The target is a PemK family protein from Natrialbaceae.

Target sequence: MASDLERCDVCYGDDPFKGADYSRPWVLISNESQPFQGDQYIALALTTRTWHDGFVRIPDDAWVEGGTPKSSSIVPWSVETIDANDIEFRQGRLETALVDETVATLTEYVS

Starting minibinder sequence: RSLRELRRERAERVRRFFRTGLYRPFRDRLDPENREALDRFAREVREAERLGEEERYRRIGEALRRFLRRVGDAREVIRKFKRLVFGDY

The two are predicted to dock like this:
């Protein structure tokens, strides 16, 4: 069930700024300490774009499970709170090391 | 970008859709008729994996066209499939 989602899962779901027709993958970065974890998640967007040096590339071998049809990167500043009801399904899972690296990058922007 | 390169890219996205396991969660959300069409598509792509690269891409393109014809007027299924497999984000 979708309620079993956890940090490092990659989920396919609505883009809150573009609407339901623009669903995209999100990597969940929040853990069990987040208030309301399970009903909502803190997540970062994935992108197929390559134009910004700050994107964190996802190598093929960083996928523990699943993946994306096109090579993608994580946008480390694209933080959103995603409602569980807006997640269509889990599409994979990334290695913890990559997610930790990306969160460290996000932290540099906000600390 | 040549037509040959575009066909290769689209075929590779289809291959990854089936190989990365995105197929199952997408499949499970479909009604029985569209699910059967997708399962036949999956089998055709699996069979194409045994071929040389150029022939494999041709067969995957043919399988995609057959899938789209089978789902026909299920426009939401087609839109979601195309977004999931061929979309940029």
């Amino acid at each position: 069930m979708a309620s079993d989602l956890e940090r490092c899962d990659v989920c396919y779901g609505d883009d809150p700024f573009k609407g339901a027709d623009y669903s995209r993958p999100w990597v969940l970065i929040s853990n069990e300490s987040q208030p309301f974890q399970g009903d909502q998640y803190i997540a970062l967007a994935l992108t197929t774009r390559t134009w910004h040096d700050g994107f964190v590339r996802i190598p093929d071998d960083a996928w523990v499970e699943g993946g994306t049809p096109k090579s993608s990167s994580i946008v480390p500043w694209s933080v959103e709170t995603i409602d569980a009801n807006d997640i269509e399904f889990r599409q994979g899972r990334l290695e913890t090391a990559l997610v930790d690296e990306t969160v460290a990058t996000l932290t540099e922007y906000v600390s | 970008r040549s037509l040959r390169e575009l066909r290769r890219e689209r075929a590779e996205r289809v291959r990854r859709f089936f190989r990365t396991g995105l197929y199952r969660p997408f499949r499970d959300r479909l009604d029985p008729e569209n699910r059967e069409a997708l399962d036949r598509f999956a089998r055709e792509v699996r069979e194409a994996e045994r071929l040389g690269e150029e022939e494999r891409y041709r067969r995957i393109g043919e399988a995609l066209r057959r899938f789209l014809r089978r789902v026909g007027d299920a426009r939401e299924v087609i839109r979601k499939f195309k977004r999931l497999v061929f979309g940029d984000y």

Every structure here is computed, and every binding outcome is judged from those modelled interfaces rather than measured.

Q: Is predicted binding diminished in the binder's Arg83Ile/Asp88Trp/Tyr89Leu variant?

A: Yes, greatly. Originally, Arg83 hydrogen-bonds to the backbone of target Tyr22 and Ser23, and Asp88 to target Thr48 while pairing with Lys70. The binder's terminal Tyr89 nestles against target Arg24, Pro25, Leu46, Thr47 and Thr48 and hydrogen-bonds to Ser72. The variant, with greasy replacements throughout, cannot be placed reliably, so the starting design remains the running best.

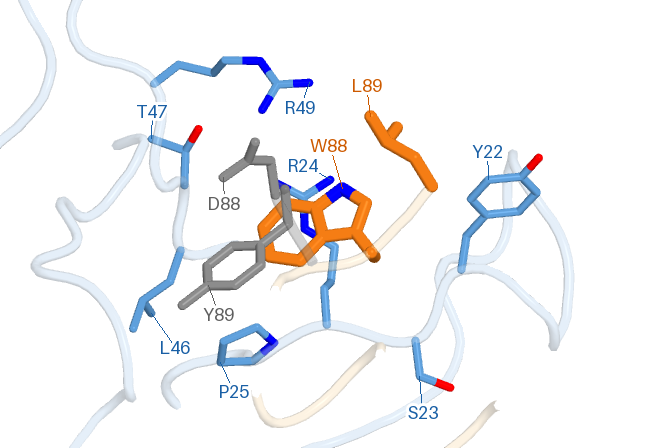
Tyr89Leu and Asp88Trp overlaid on the earlier pose near target Arg24, Pro25 and Thr47, with old side chains gray, new ones orange and target residues blue. Here and below, any dashes link polar atoms that lie close in one sampled model; the text follows the consensus of the predictions, so the two can differ.

Q: Assuming the Arg29Glu/Asp88Asn variant were built, would it beat the running best?

A: Probably not; it is predicted to fall short. Arg29, on binder helix 2, forms a salt bridge with target Glu88 and leans on Phe89; glutamate instead puts like charges together. Neutral Asn88 only grazes target Thr48 and Lys70. The lost charge pairs plausibly outweigh a new hydrogen bond from binder Arg16 to the backbone of target Thr68.

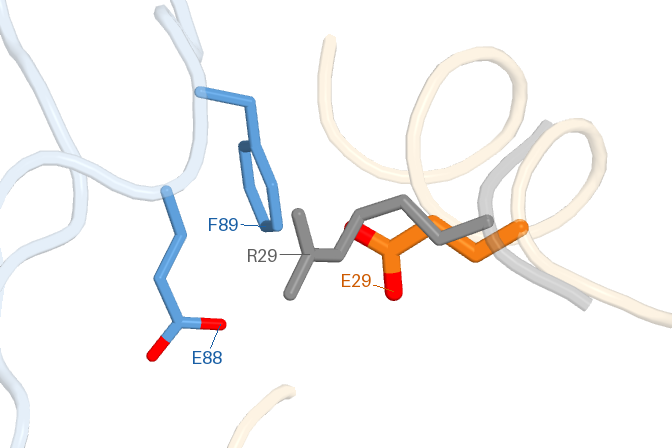
Arg29Glu beside target Glu88 and Phe89.

Q: Does Pro25Asp/Tyr89Lys make this a better binder?

A: No, a far worse one in the prediction. Binder Pro25 rests on target Phe89, a ring poorly suited to aspartate, and lysine lacks the flat surface that Tyr89 offers. Both are plausible causes, but the modelled arrangement is too uncertain to inspect.

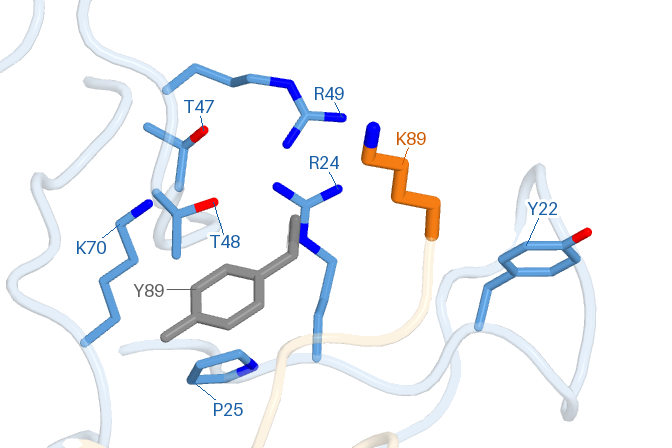
Tyr89Lys overlaid on the earlier pose near target Arg24, Pro25 and Thr48.

Q: Is modelled binding diminished in the Asp88Asn/Tyr89Phe variant?

A: Yes, sharply. These conservative changes to the binder's tail remove the charge that pairs with target Lys70 and the hydroxyl that reaches target Ser72. No dependable complex emerges, suggesting that shape alone is insufficient here.

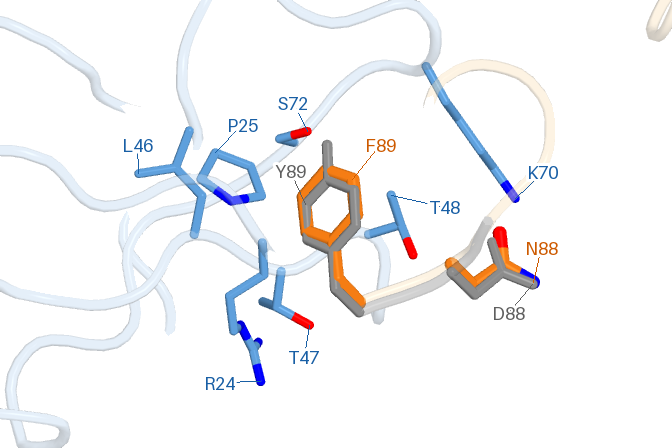
Tyr89Phe and Asp88Asn near target Thr48, Lys70 and Ser72.

Q: Would an Arg79Ser/Tyr89Ser variant beat the running best?

A: Probably not; it is expected to fall far short. Arg79, on binder helix 5, forms a salt bridge with target Asp21. Serine can replace neither that charge nor the bulk of Tyr89, which may be why the binder finds no convincing placement.

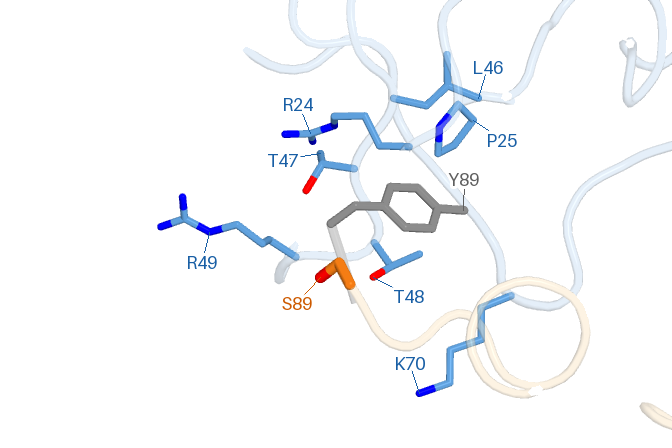
Tyr89Ser near target Arg24, Pro25 and Leu46.

Q: Does Arg13Lys/Leu22Arg improve the binder?

A: No, predicted binding is much worse. Arg13, on binder helix 1, lies against target Pro69 and Lys70, while Leu22, on helix 2, contacts target Pro69 and Gln91. Lysine preserves the charge at 13, so putting a charge in leucine's packing site is the likelier culprit, though no trustworthy structure confirms it.

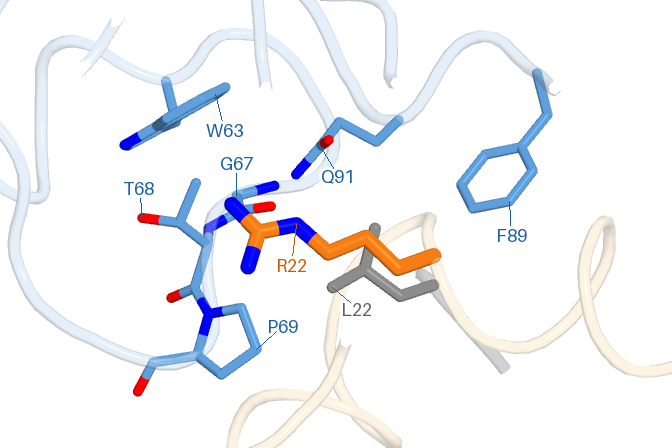
Leu22Arg overlaid on the earlier pose near target Pro69, Phe89 and Gln91.

Q: Is predicted binding diminished in the Arg29His/Arg79Thr variant?

A: Yes, greatly. The binder's salt bridges to target Glu88 and Asp21 both disappear, and neither shorter replacement keeps a stable hold on the target. Losing both together may explain the drop.

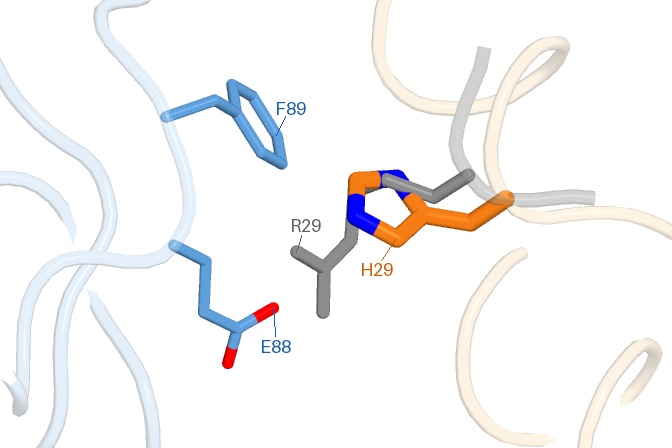
Arg29His beside target Glu88 and Phe89.

Q: Assuming Arg29Asn/Tyr89Lys were built, would it outdo the running best?

A: Probably not; the prediction puts it far behind, with no reliable binding geometry. Asparagine cannot form a salt bridge with target Glu88, and lysine would bring a positive charge near target Arg24 in place of a well-packed ring.

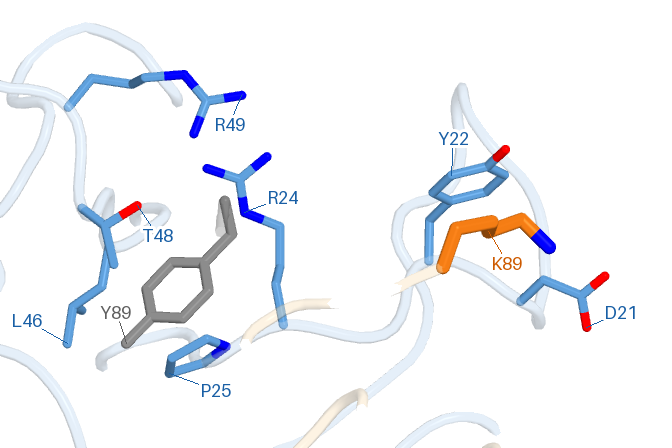
Tyr89Lys overlaid on the earlier pose near target Arg24, Pro25 and Leu46.

Q: Does Arg83Met/Tyr89Asp make a better binder?

A: No, a much worse one by computation. Methionine cannot reproduce arginine's hydrogen bonds to the target backbone, and aspartate is probably too small and polar to cover target Pro25 and Leu46. The new contacts are uncertain because the binder's position is.

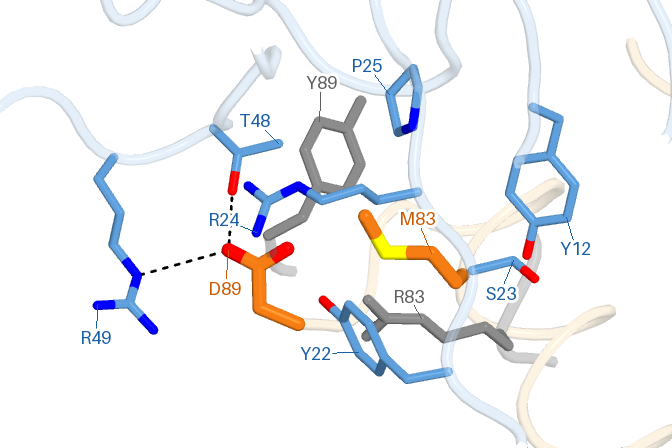
Tyr89Asp and Arg83Met near target Tyr22, Ser23, Arg24 and Pro25.

Q: Is modelled binding diminished in the Arg16Thr/Arg79Val/Arg83Gln variant?

A: No, it is about the same. Binder Thr16 touches target Pro69 as arginine does, while Val79 gives up the salt bridge to target Asp21. Gln83 hydrogen-bonds to target Tyr12 and the backbone of Asp21 and Ser23, and still lies against Tyr22. Binder Lys80 and the backbone of Asp88 add hydrogen bonds to target Ser23 and Tyr22, respectively. Gains may offset losses, and the starting design stays the running best.

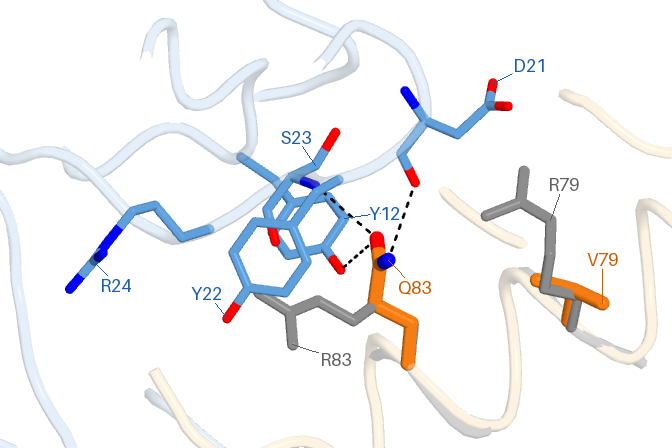
Arg83Gln and Arg79Val near target Tyr12, Asp21, Tyr22 and Ser23.

Q: Would a Leu22Met/Tyr89Phe variant beat the running best?

A: Probably not; it is predicted to fall far short. Met22 keeps leucine's contacts and adds target Phe89. The binder's new Phe89 retains tyrosine's packing and backbone bonds but cannot hydrogen-bond to target Ser72, and binder Glu9 loses its salt bridge to target Lys70. With so much packing intact, the missing hydroxyl is a suspect, though it is never tested alone.

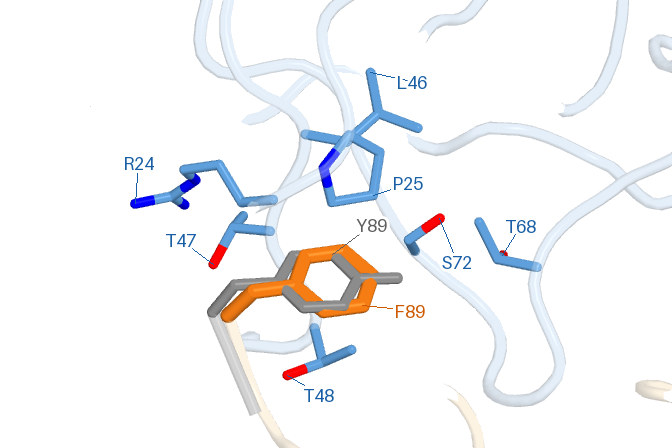
Tyr89Phe near target Pro25, Thr48, Thr68 and Ser72.

Q: Does Leu84Asp/Tyr89Arg make this a better binder?

A: No, a far worse one in the model, with no credible placement. Leu84, on binder helix 5, sits against target Tyr12 and Phe89, where burying aspartate would probably be costly. Arginine at 89 could also repel target Arg24.

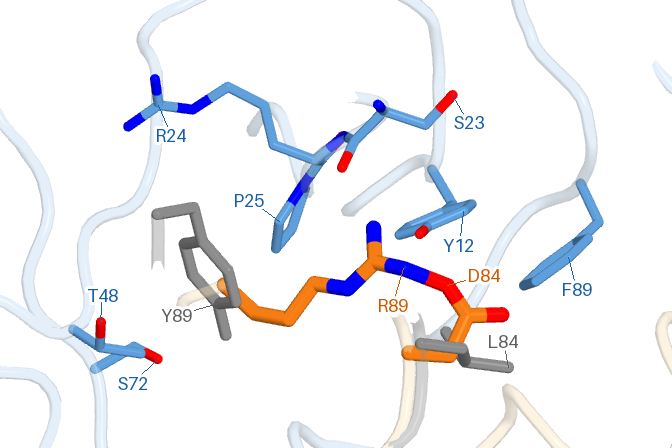
Tyr89Arg and Leu84Asp overlaid on the earlier pose near target Tyr12, Arg24 and Phe89.

Q: Is predicted binding diminished in the Leu6Glu/Thr20Ala variant?

A: No; it is enhanced. Both changes lie on binder helix 1, where position 6 has no lasting target contact either way. Thr20 touches target Gly66 and Gly67, and alanine only Gly67. Binder Arg29 packs against target Glu88, while the Glu9 salt bridge to target Lys70 is lost. A smaller side chain may suit the glycine loop, but the contacts do not clearly explain the gain. This variant becomes the running best.

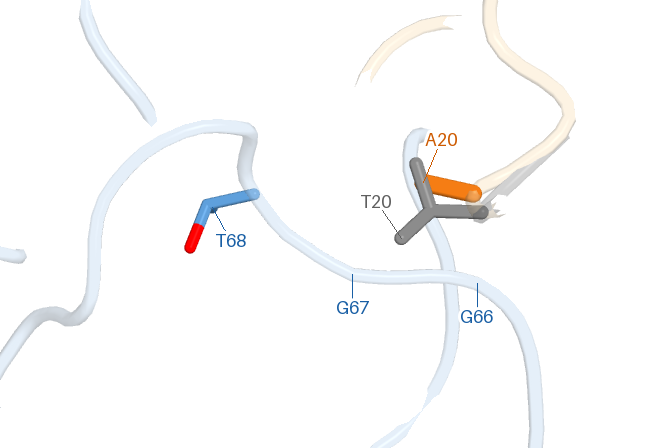
Thr20Ala beside target Gly66, Gly67 and Thr68.

Q: Assuming Leu84Phe/Gly87Ser were added, would the result beat the running best?

A: Most likely, yes, according to the prediction. Phe84 keeps leucine's contacts with target Tyr12 and Phe89 and extends to Pro69 and Gln91. Gly87 only brushes target Thr48, and serine makes no consistent contact. Binder Leu22 now reaches target Gly66 and Gly67 and the Glu9 salt bridge returns, although Ala20, Arg29 and Arg83 give up some contact. The ring's wider coverage is the likeliest benefit, and both changes are carried forward.

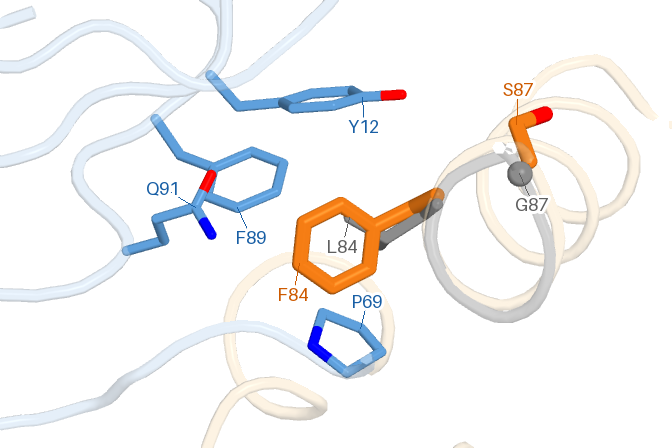
Leu84Phe and Gly87Ser, with target Tyr12, Pro69, Phe89 and Gln91.

Q: Does Arg13Tyr/Phe84Trp improve the binder?

A: No, predicted binding is far worse. Tyr13 still lies against target Pro69 and Lys70, without arginine's like charge. Trp84 keeps target Tyr12 and Phe89 but loses Pro69 and Gln91. Despite some new contacts elsewhere, binder Leu22 leaves the target's glycine loop and the Glu9 salt bridge breaks. Tryptophan may be too bulky, though Tyr13 could share the responsibility. Neither change is kept.

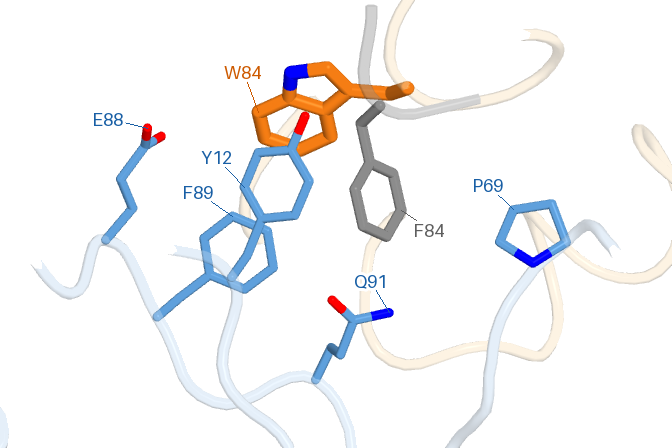
Phe84Trp among target Tyr12, Pro69, Phe89 and Gln91.

Q: Is modelled binding diminished in the Asp28Pro/Ala74Ser/Arg83Gln variant?

A: No; it is enhanced. Binder positions 28 and 74 make no sustained target contact before or after. In the running best, Arg83 engages only target Asp21. Glutamine hydrogen-bonds to target Tyr12 and the backbone of Asp21 and Ser23, and rests on Tyr22. Binder Lys80 gains a hydrogen bond to target Ser23, as does the Phe84 backbone to target Tyr12. This network probably helps, though glutamine is never tested alone, and the earlier round containing it comes out even. All three changes are kept.

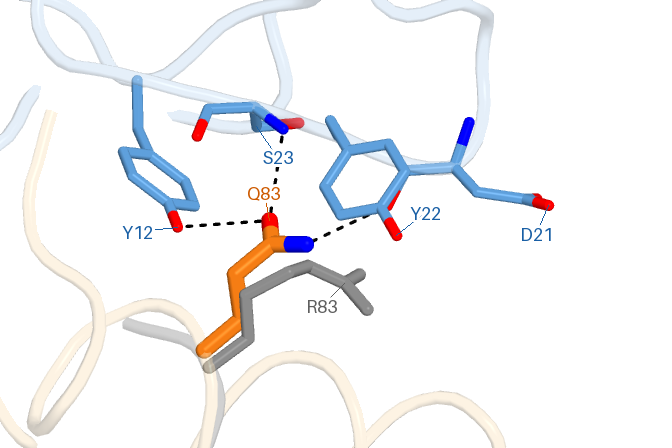
Arg83Gln beside target Tyr12, Asp21, Tyr22 and Ser23.

That variant is the best overall, predicted to bind far better than the start through a confidently modelled interface. It carries Leu6Glu/Thr20Ala/Asp28Pro/Ala74Ser/Arg83Gln/Leu84Phe/Gly87Ser.

Final sequence: RSLREERRERAERVRRFFRAGLYRPFRPRLDPENREALDRFAREVREAERLGEEERYRRIGEALRRFLRRVGDSREVIRKFKQFVFSDY

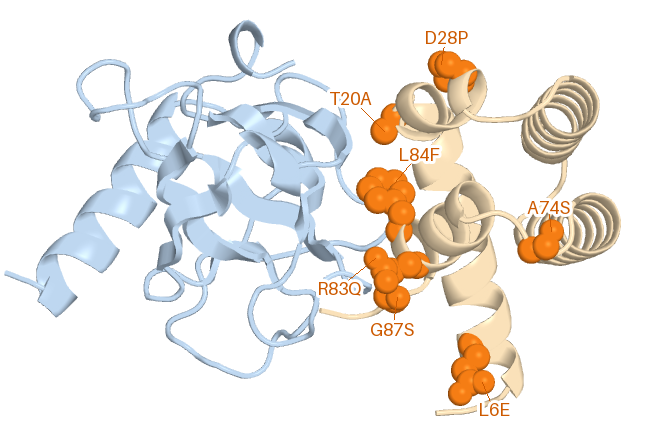
The final complex, with the target pale blue, the binder pale orange and side chains that differ from the start as orange spheres.

The predictions favor tyrosine at binder position 89, with its ring packed by target Arg24, Pro25 and Leu46, its backbone bonded to Thr47 and Thr48, and its hydroxyl on Ser72. Every variant replacing it fares far worse, although each carries other changes too.

They also favor nonpolar binder side chains around target Tyr12, Pro69, Phe89 and Gln91: phenylalanine at 84, leucine at 22 and proline at 25. Alanine at 20 appears to suit the target's glycine loop. Among polar positions, they favor glutamine at 83, bonding to target Tyr12 and the nearby backbone, and arginine at 29, pairing with target Glu88. Keeping binder Asp88 looks prudent, although it has no steady contact in the final model.

The designs predicted to fare poorly suggest avoiding charges at binder positions 22, 25 and 84, tryptophan at 84, and an acidic side chain facing target Glu88.